The target is the catalytic subunit of molybdopterin synthase from Acetobacteraceae.

Target sequence: MLKITVQYEDFDLNHEQAELLERCQHVGAVTAFTGLVRQDRDDRRTVKSLILQHYPGMTENHMRMAAEQAVKQFSLLGCTLIHRVGELGSGDQIVLVLTVSSHRKASLSATEFLIDWLKTEVPIWKKQVFTDGSEQWVEARKSDHAITQNWKDSLF

Starting binder, a minibinder of 90 residues: NEEKEKEKLLEKIRKMAKKEVKYAEKKAEKLPDKKVERYAKIYKDLYKKLESADSSNLYLIARILKYMEMAYDFFKDEVKKAEKKKKKKQ

Co-folded model of the target and the binder:
């Protein structure tokens, strides 16, 4: 069972988990990850908001491809991916990753894979907006790419 | 020097991408299909970002190029689907 959504509206973890569990049988584990907007202080500027942009069709397809790979490689019973777009403030929910499996290792491993994969393999632009009005694109780090390459090497 | 080599490579990539944008636009005109048009427009939007990117911002450039490859792959796939649909009606 797969649910893949890109949306502006917030989501409710408890609702999404209940919906996913209701549709899956013989569940032994559920893993949830919620990404939140942090108030980063890399320099002298305070983060006001995070603007997220996607490419309709392309972004959803790549999220679905990631979820399908996770189901196949980790034998998941279900997976829900919700990614928000638009302007988000500090503490707002950004992304939800839910995985459901018979045993804990599958669900835990799949969730780690999906979190890492989303950072580099799914087309979403992230831009920080600071209180002084300046803006800065958020870039994936060398470490993020290395982690994704380790997944590619181990699964493919 | 290394900075000059990066700028030369970026300009070559911009020129190739510009030719691909023109090709995609012409293909979308000759083969009217909503998905073909969508991915051609996405590719053009990404090209505009590539054109304006600072040559020193290598991670931004790499991300733009990755998304351009994704968009172009989808574009090619939708062109094939649209061409099959056209032949099937004939």
């Amino acid at each position: 069972m797969l649910k893949i959504t890109v949306q502006y509206e917030d989501f409710d973890l408890n609702h999404e988990q209940a919906e996913l569990l209701e549709r899956c049988q013989h569940v032994g584990a559920v893993t949830a990850f919620t990404g939140l907007v942090r108030q980063d202080r890399d320099d002298r500027r305070t983060v006001k908001s995070l603007i997220l942009q996607h490419y309709p069709g392309m972004t959803e397809n790549h999220m679905r491809m990631a979820a399908e790979q996770a189901v196949k490689q980790f034998s998941l019973l279900g997976c829900t991916l919700i990614h928000r777009v638009g302007e988000l403030g500090s503490g707002d929910q950004i992304v939800l990753v839910l995985t459901v499996s018979s045993h804990r290792k599958a669900s835990l491993s799949a969730t780690e894979f999906l979190i890492d994969w989303l950072k580099t393999e799914v087309p979403i632009w992230k831009k920080q907006v600071f209180t002084d009005g300046s803006e800065q694109w958020v870039e994936a780090r060398k470490s993020d790419h290395a982690i994704t390459q380790n997944w590619k090497d181990s699964l493919f | 020097n290394e900075e000059k080599e990066k700028e030369k490579l970026l300009e070559k990539i911009r020129k190739m991408a510009k030719k691909e944008v023109k090709y995609a636009e012409k293909k979308a005109e000759k083969l009217p299909d909503k998905k073909v048009e969508r991915y051609a427009k996405i590719y053009k939007d990404l090209y505009k970002k590539l054109e304006s990117a600072d040559s020193s911002n290598l991670y931004l450039i790499a991300r733009i190029l990755k998304y351009m490859e994704m968009a172009y792959d989808f574009f090619k796939d939708e062109v094939k689907k649209a061409e099959k649909k056209k032949k099937k009606k004939q």

Every structure and outcome described here is a computed prediction, and none comes from a laboratory measurement.

What happens with K66T, which shortens a lysine in the binder's third helix? K66 lies against the target's E121, forms a salt bridge with it and hydrogen-bonds to the backbone of T120, though it also sits near the like charge of the target's K152. The modelled interface deteriorates, and the starting design is kept. T66 makes no lasting contact with the target. Threonine has neither the reach nor the charge of lysine, and the lost interactions probably outweigh any relief from repulsion.

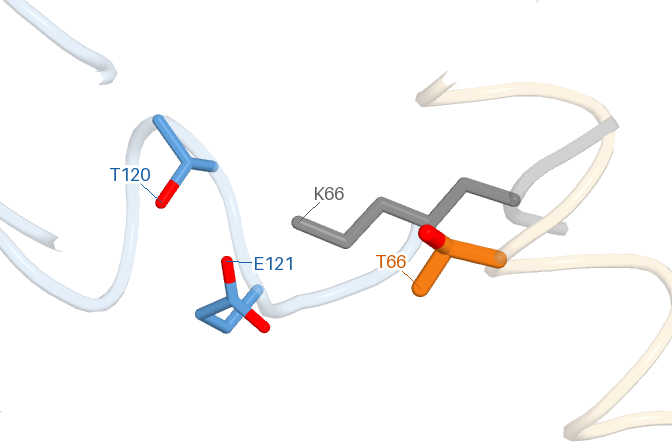
K66T beside the target's T120 and E121, with the old side chain in gray, the new one in orange and target residues in blue. Dashes in these pictures mark polar contacts in a single prediction; the text goes by what most predictions agree on, which may be fewer bonds.

How does the same helix respond to I64K, where the isoleucine rests against the target's W125? The predicted effect is strongly negative, and the change is dropped. The binder can no longer be placed on the target with confidence, so there are no new contacts to read. A likely reason is that the tryptophan ring favors a nonpolar neighbor here, and burying a charged amino group costs too much.

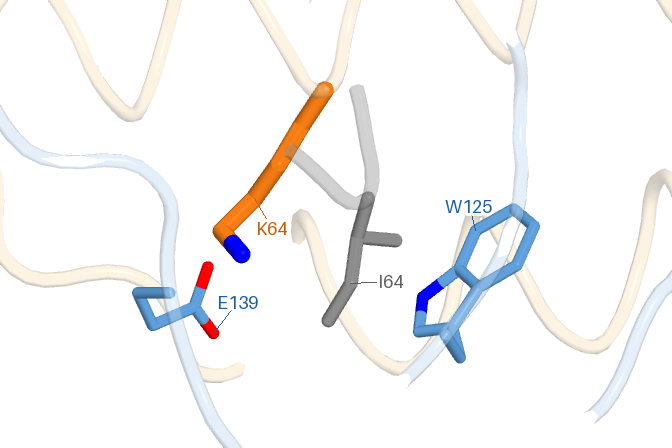
I64K with the target's W125 and E139.

What if K49D and F74V are made together? K49, in the binder's second helix, leans on the target's W125, while F74, in the third, covers the target's M58, N61 and H62. The modelled interface deteriorates sharply, and neither change is kept. Again no reliable binding arrangement emerges. Both side chains shrink and one reverses its charge, so packing may fail in separate places, but this step cannot divide the blame.

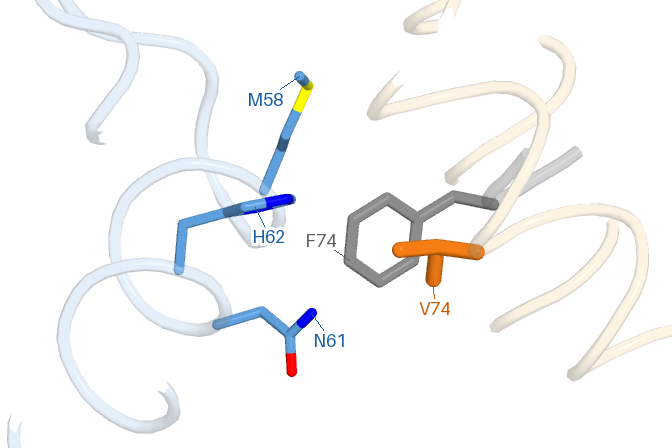
F74V with the target's M58, N61 and H62.

What comes of R38N, in the second helix, where the arginine only grazes the target's P56 and G57? Here the predicted effect is positive, and this becomes the best design so far. N38 forms a hydrogen bond to the backbone of the target's P56. Its short amide seems to place a donor at the right distance from the loop, which the long, flexible arginine does not do steadily.

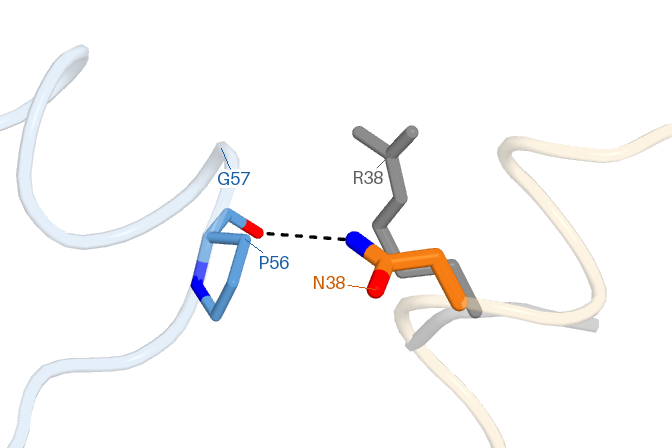
R38N next to the target's P56 and G57.

With N38 in place, how do L60M and Y67F fare as a pair? The binder's L60 touches the target's W125 and E139. Its Y67 lies against the target's P123 and W125 and, in this model, hydrogen-bonds to the backbone of V122. The modelled interface improves, and both changes are carried forward.

M60 keeps the leucine's partners, while F67 gives up the hydrogen bond and packs against the target's V122, P123 and W125. In the second helix, the binder's D45 and K49 gain hydrogen bonds to the target's Q53, and its L46 reaches W125. In exchange, the binder's Y39 loses a hydrogen bond to the target's N61, and its M70 leaves P123. A purely nonpolar ring and a flexible methionine may let the helices settle more closely, though this step alone cannot credit either change.

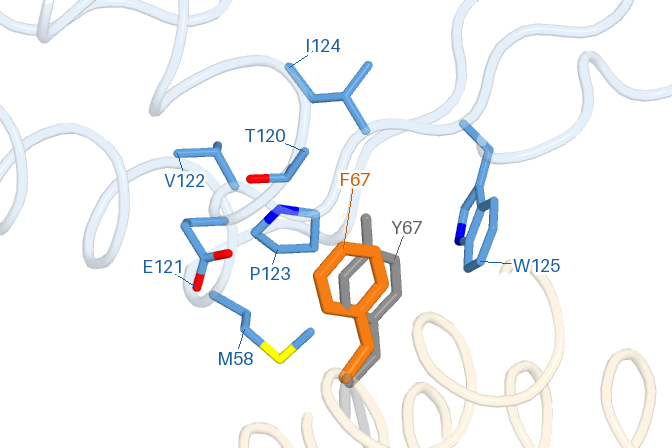
Y67F among target residues including M58, V122, P123, I124 and W125.

What does N38M do, replacing the asparagine that bonds to the backbone of the target's P56? The predicted effect is negative, so N38 stays. M38 merely brushes P56. The binder's Y39 and I42 also lose their hold on the target's M58, and its D45 loses the bond to Q53. Methionine's side chain cannot donate a hydrogen bond, and both it and arginine are longer than asparagine, which suggests that this spot favors a short polar group.

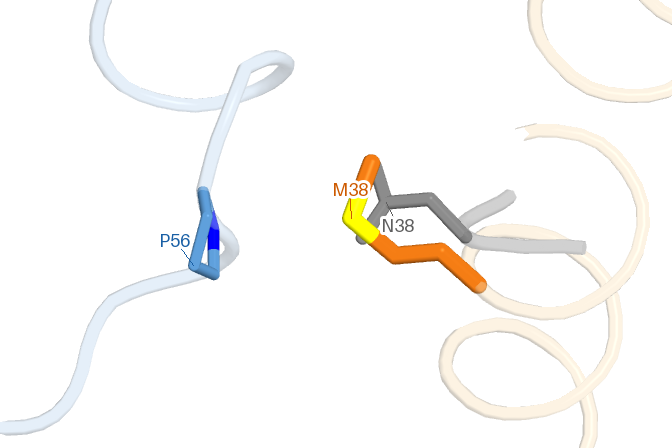
N38M beside the target's P56.

Does K89N matter, at the end of the third helix, where the lysine has no regular partner on the target? The modelled interface is essentially unchanged, and the change is not adopted. N89 finds no partner either, so the charge at this tip appears to matter little.

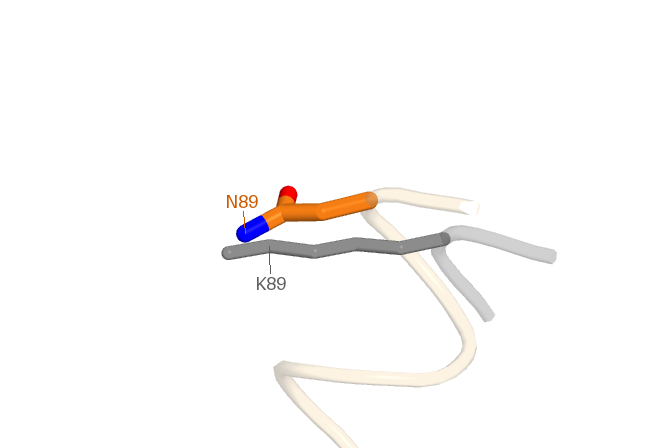
K89N, with no target residue near enough to be drawn.

What about F67L, which puts a leucine where the binder's ring meets the target's V122, P123 and W125? The modelled interface deteriorates badly, and F67 is retained. L67 still touches the target's P123 and W125 and reaches M58, but it loses V122. The binder's D45 loses its hydrogen bonds to the target's Q53 and Y55, and its L46 comes away from W125. Being nonpolar is evidently not enough. A broad, flat ring probably fills the space beside the proline and tryptophan in a way that a smaller, branched side chain cannot.

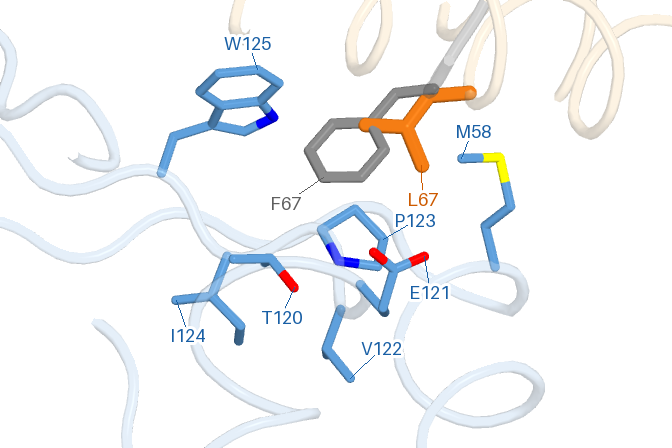
F67L with target residues including M58, V122, P123 and W125.

How does the third helix take R63W? In the best design so far, R63 lies along the target's W125 and hydrogen-bonds to the backbones of K119, V122 and I124. The predicted effect is large and negative, so the arginine remains. W63 touches the target's W125, E139 and A140 but makes none of those bonds. The binder's D45 and K49 also let go of the target's Q53, and its Y59 leaves H145. Arginine's guanidinium group can donate to several backbone carbonyls at once, an anchoring role that added aromatic surface apparently cannot replace.

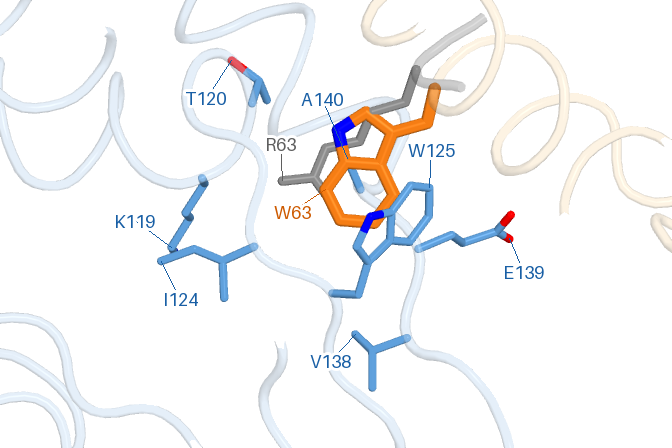
R63W with target residues including K119, I124, W125, E139 and A140.

What follows from F74Y, which adds a hydroxyl to the binder's ring lying over the target's M58, N61 and H62? The modelled interface improves, making this the best design so far. Y74 preserves that packing and adds a hydrogen bond to H62. Elsewhere, the binder's Y59 gains contact with the target's R141, while its Y39 slips off M58. The benefit plausibly comes from keeping the full ring while giving the histidine a polar partner.

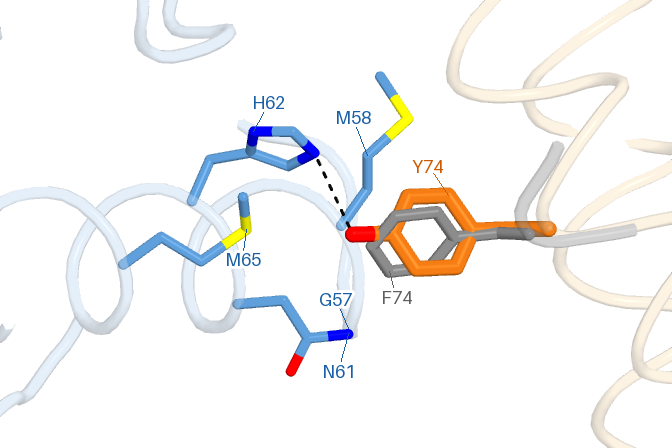
F74Y with target residues including M58, N61 and H62.

And V79A, further along the third helix, where the valine has no sustained contact with the target? The predicted effect is negative, and the valine is kept. A79 does not touch the target either. The binder's L46 loses the target's W125 and its Y59 loses A140 and R141, while its M60 gains W137 and its K66 comes near the like-charged K152 of the target. Contacts at position 79 do not explain the result, though the valine may help the binder hold its own shape.

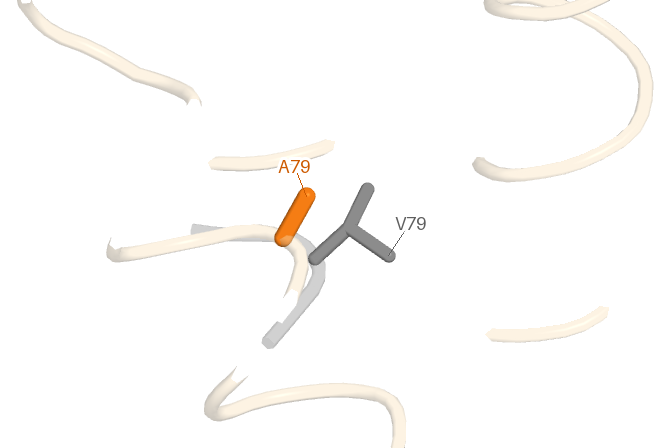
V79A, with no target residue close enough to appear.

What does K89N do now that the binder carries Y74? The lysine still makes no steady contact with the target. The predicted effect is again neutral, and K89 stays. The asparagine also remains unpaired, as it does in the earlier step.

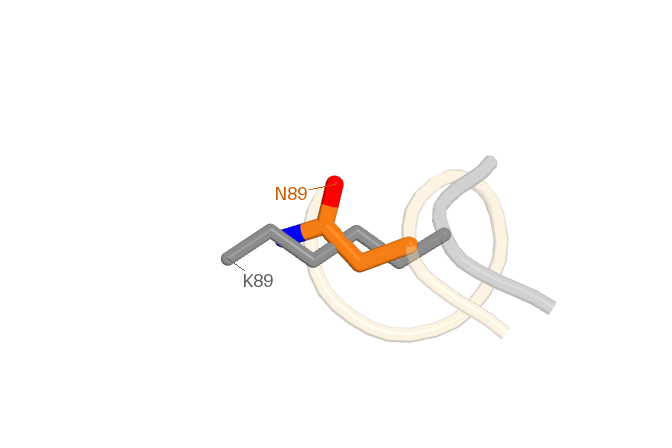
K89N, without any target residue in drawing range.

What happens when K49E reverses a charge in the second helix? By now K49 hydrogen-bonds to the target's Q53 and lies against W125 and W137. The modelled interface deteriorates markedly, and the change is discarded. E49 has no stable contact with the target. The binder's D45 loses its bonds to the target's Q53 and Y55 along with its packing on Y55, although the binder's Y39 regains M58.

Lysine probably suits this site because its long chain can lie along tryptophan rings while its tip donates a hydrogen bond. A side-chain carboxylate is a poor substitute and may also repel the binder's own D45. The same reasoning fits the earlier step with K49D, though F74V confounds that result.

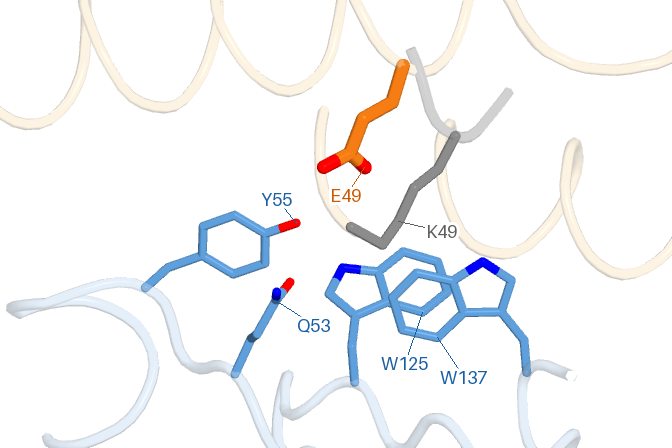
K49E with the target's Q53, Y55, W125 and W137.

What if E37I, in the second helix, is combined with K89N? Neither original residue has a lasting contact with the target. The modelled interface holds about level, and neither change is taken forward. I37 and N89 also stay clear of the target, and the binder's Y59 loses contact with the target's R141 at no evident cost. A nonpolar side chain probably offers little when it has nothing on the target to cover.

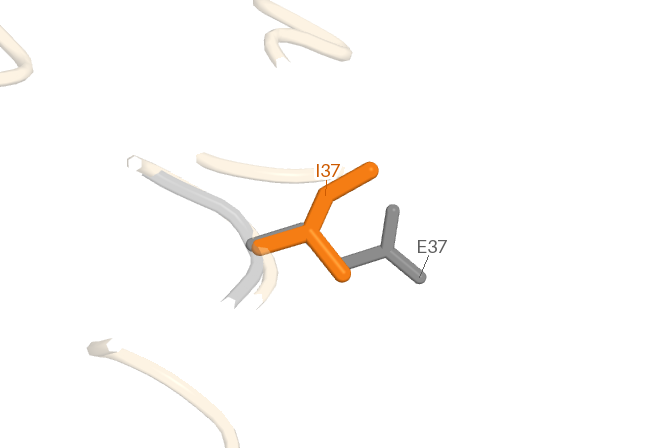
E37I, with no target residue near enough to show.

How does D77E fare, lengthening an acidic side chain in the third helix that has no regular target partner? The predicted effect is negligible, so D77 remains. E77 keeps the charge and still does not engage the target. The binder's Y39 returns to the target's M58, a contact that comes and goes without tracking the outcomes.

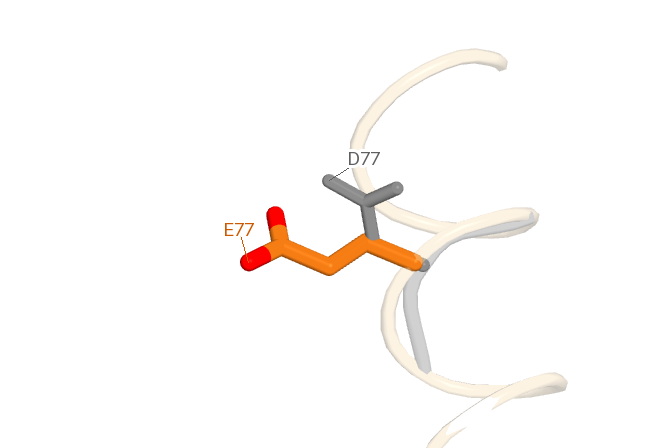
D77E, with no target residue close enough to be drawn.

What about N1S, at the binder's first residue, which makes no consistent contact with the target? The modelled interface neither improves nor deteriorates appreciably, and N1 is kept. Serine is just as unengaged, as one might expect from exchanging small polar residues at a chain end.

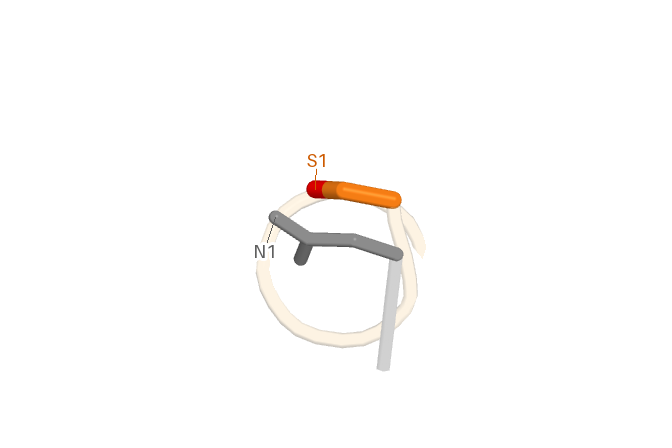
N1S, with no target residue within drawing distance.

What does the charge reversal E5K do in the first helix, where the glutamate has no steady hold on the target? The predicted effect is close to nil, and the change is left behind. K5 has no target partner either. Comparison with K49E suggests that the cost of reversing a charge depends on what the side chain touches.

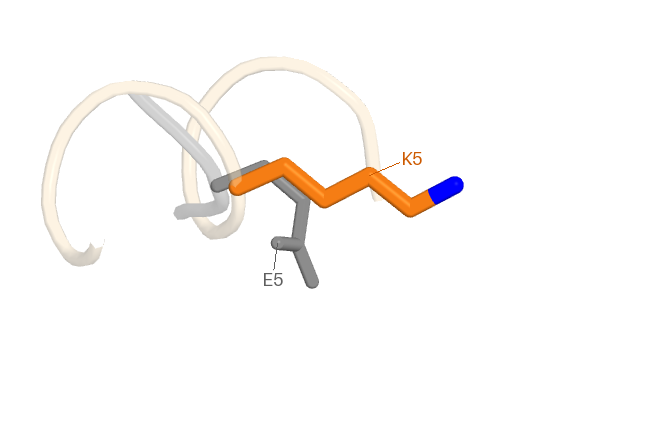
E5K, with no neighboring target residue to draw.

What comes of F67Y, which restores the starting tyrosine? In the best design so far, F67 nestles against the target's M58, V122, P123 and W125. The modelled interface deteriorates, and phenylalanine stays. Y67 keeps P123 and W125 but loses M58 and V122, and shows no hydrogen bond to the target. The binder's D45 and K49 lose their bonds to the target's Q53 and its L46 leaves W125, while its Y39 regains M58.

The Q53 bonds and the L46 contact are the very ones gained when L60M and Y67F are made together. Since M60 is still present, this step supports a benefit from F67 itself. The hydroxyl probably crowds a mostly nonpolar site, whereas at position 74 it finds a histidine to bond with.

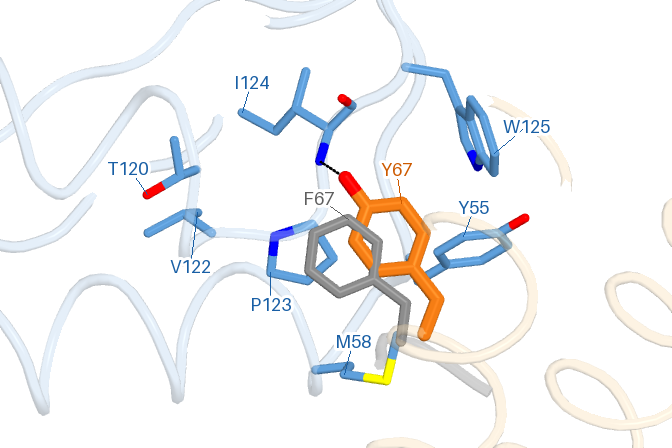
F67Y with target residues including M58, V122, P123 and W125.

The best design overall carries R38N, L60M, Y67F and F74Y. Its modelled interface is greatly improved over the start and is predicted with confidence.

Final sequence: NEEKEKEKLLEKIRKMAKKEVKYAEKKAEKLPDKKVENYAKIYKDLYKKLESADSSNLYMIARILKFMEMAYDYFKDEVKKAEKKKKKKQ

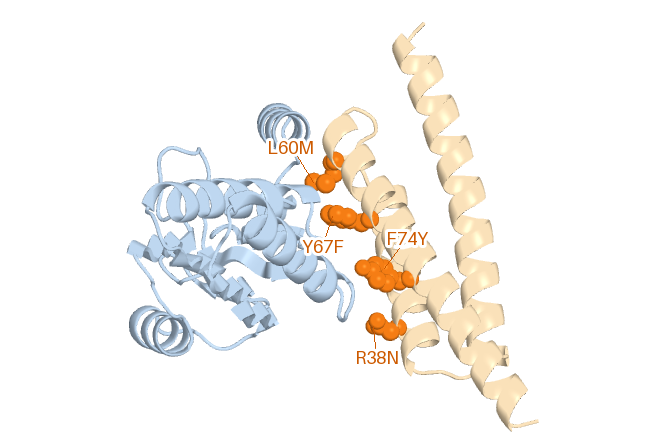
The whole final complex, with the target in pale blue, the binder in pale orange and the side chains that differ from the start as orange spheres.

So what does this target want from a binder? The predictions favor nonpolar cover around the target's W125, P123 and M58, supplied by the binder's second and third helices. At binder position 67 they prefer phenylalanine to tyrosine and, by a wide margin, to leucine, and at 64 they prefer isoleucine to lysine. The binder's I42, L46, M60, M70 and A71 complete the packing, and its Y59 meets the target's A140, R141, K142 and H145, although none of these is tested alone.

Around that packing, the predictions favor polar groups of the right reach. On the binder, that means arginine at 63 for the backbone of the target's K119 to I124 stretch, lysine at 66 for E121 and the T120 backbone, asparagine at 38 for the P56 backbone, and tyrosine at 74 for H62. Lysine at 49 serves the target's Q53, W125 and W137, alongside the binder's D45, which bonds to Q53 and Y55.

The predictions argue against an acid at binder position 49, tryptophan at 63, threonine at 66 and methionine at 38, and against trimming V79 to alanine, even though that residue makes no steady contact with the target. The changes tried at binder positions 1, 5, 37, 77 and 89 make little predicted difference.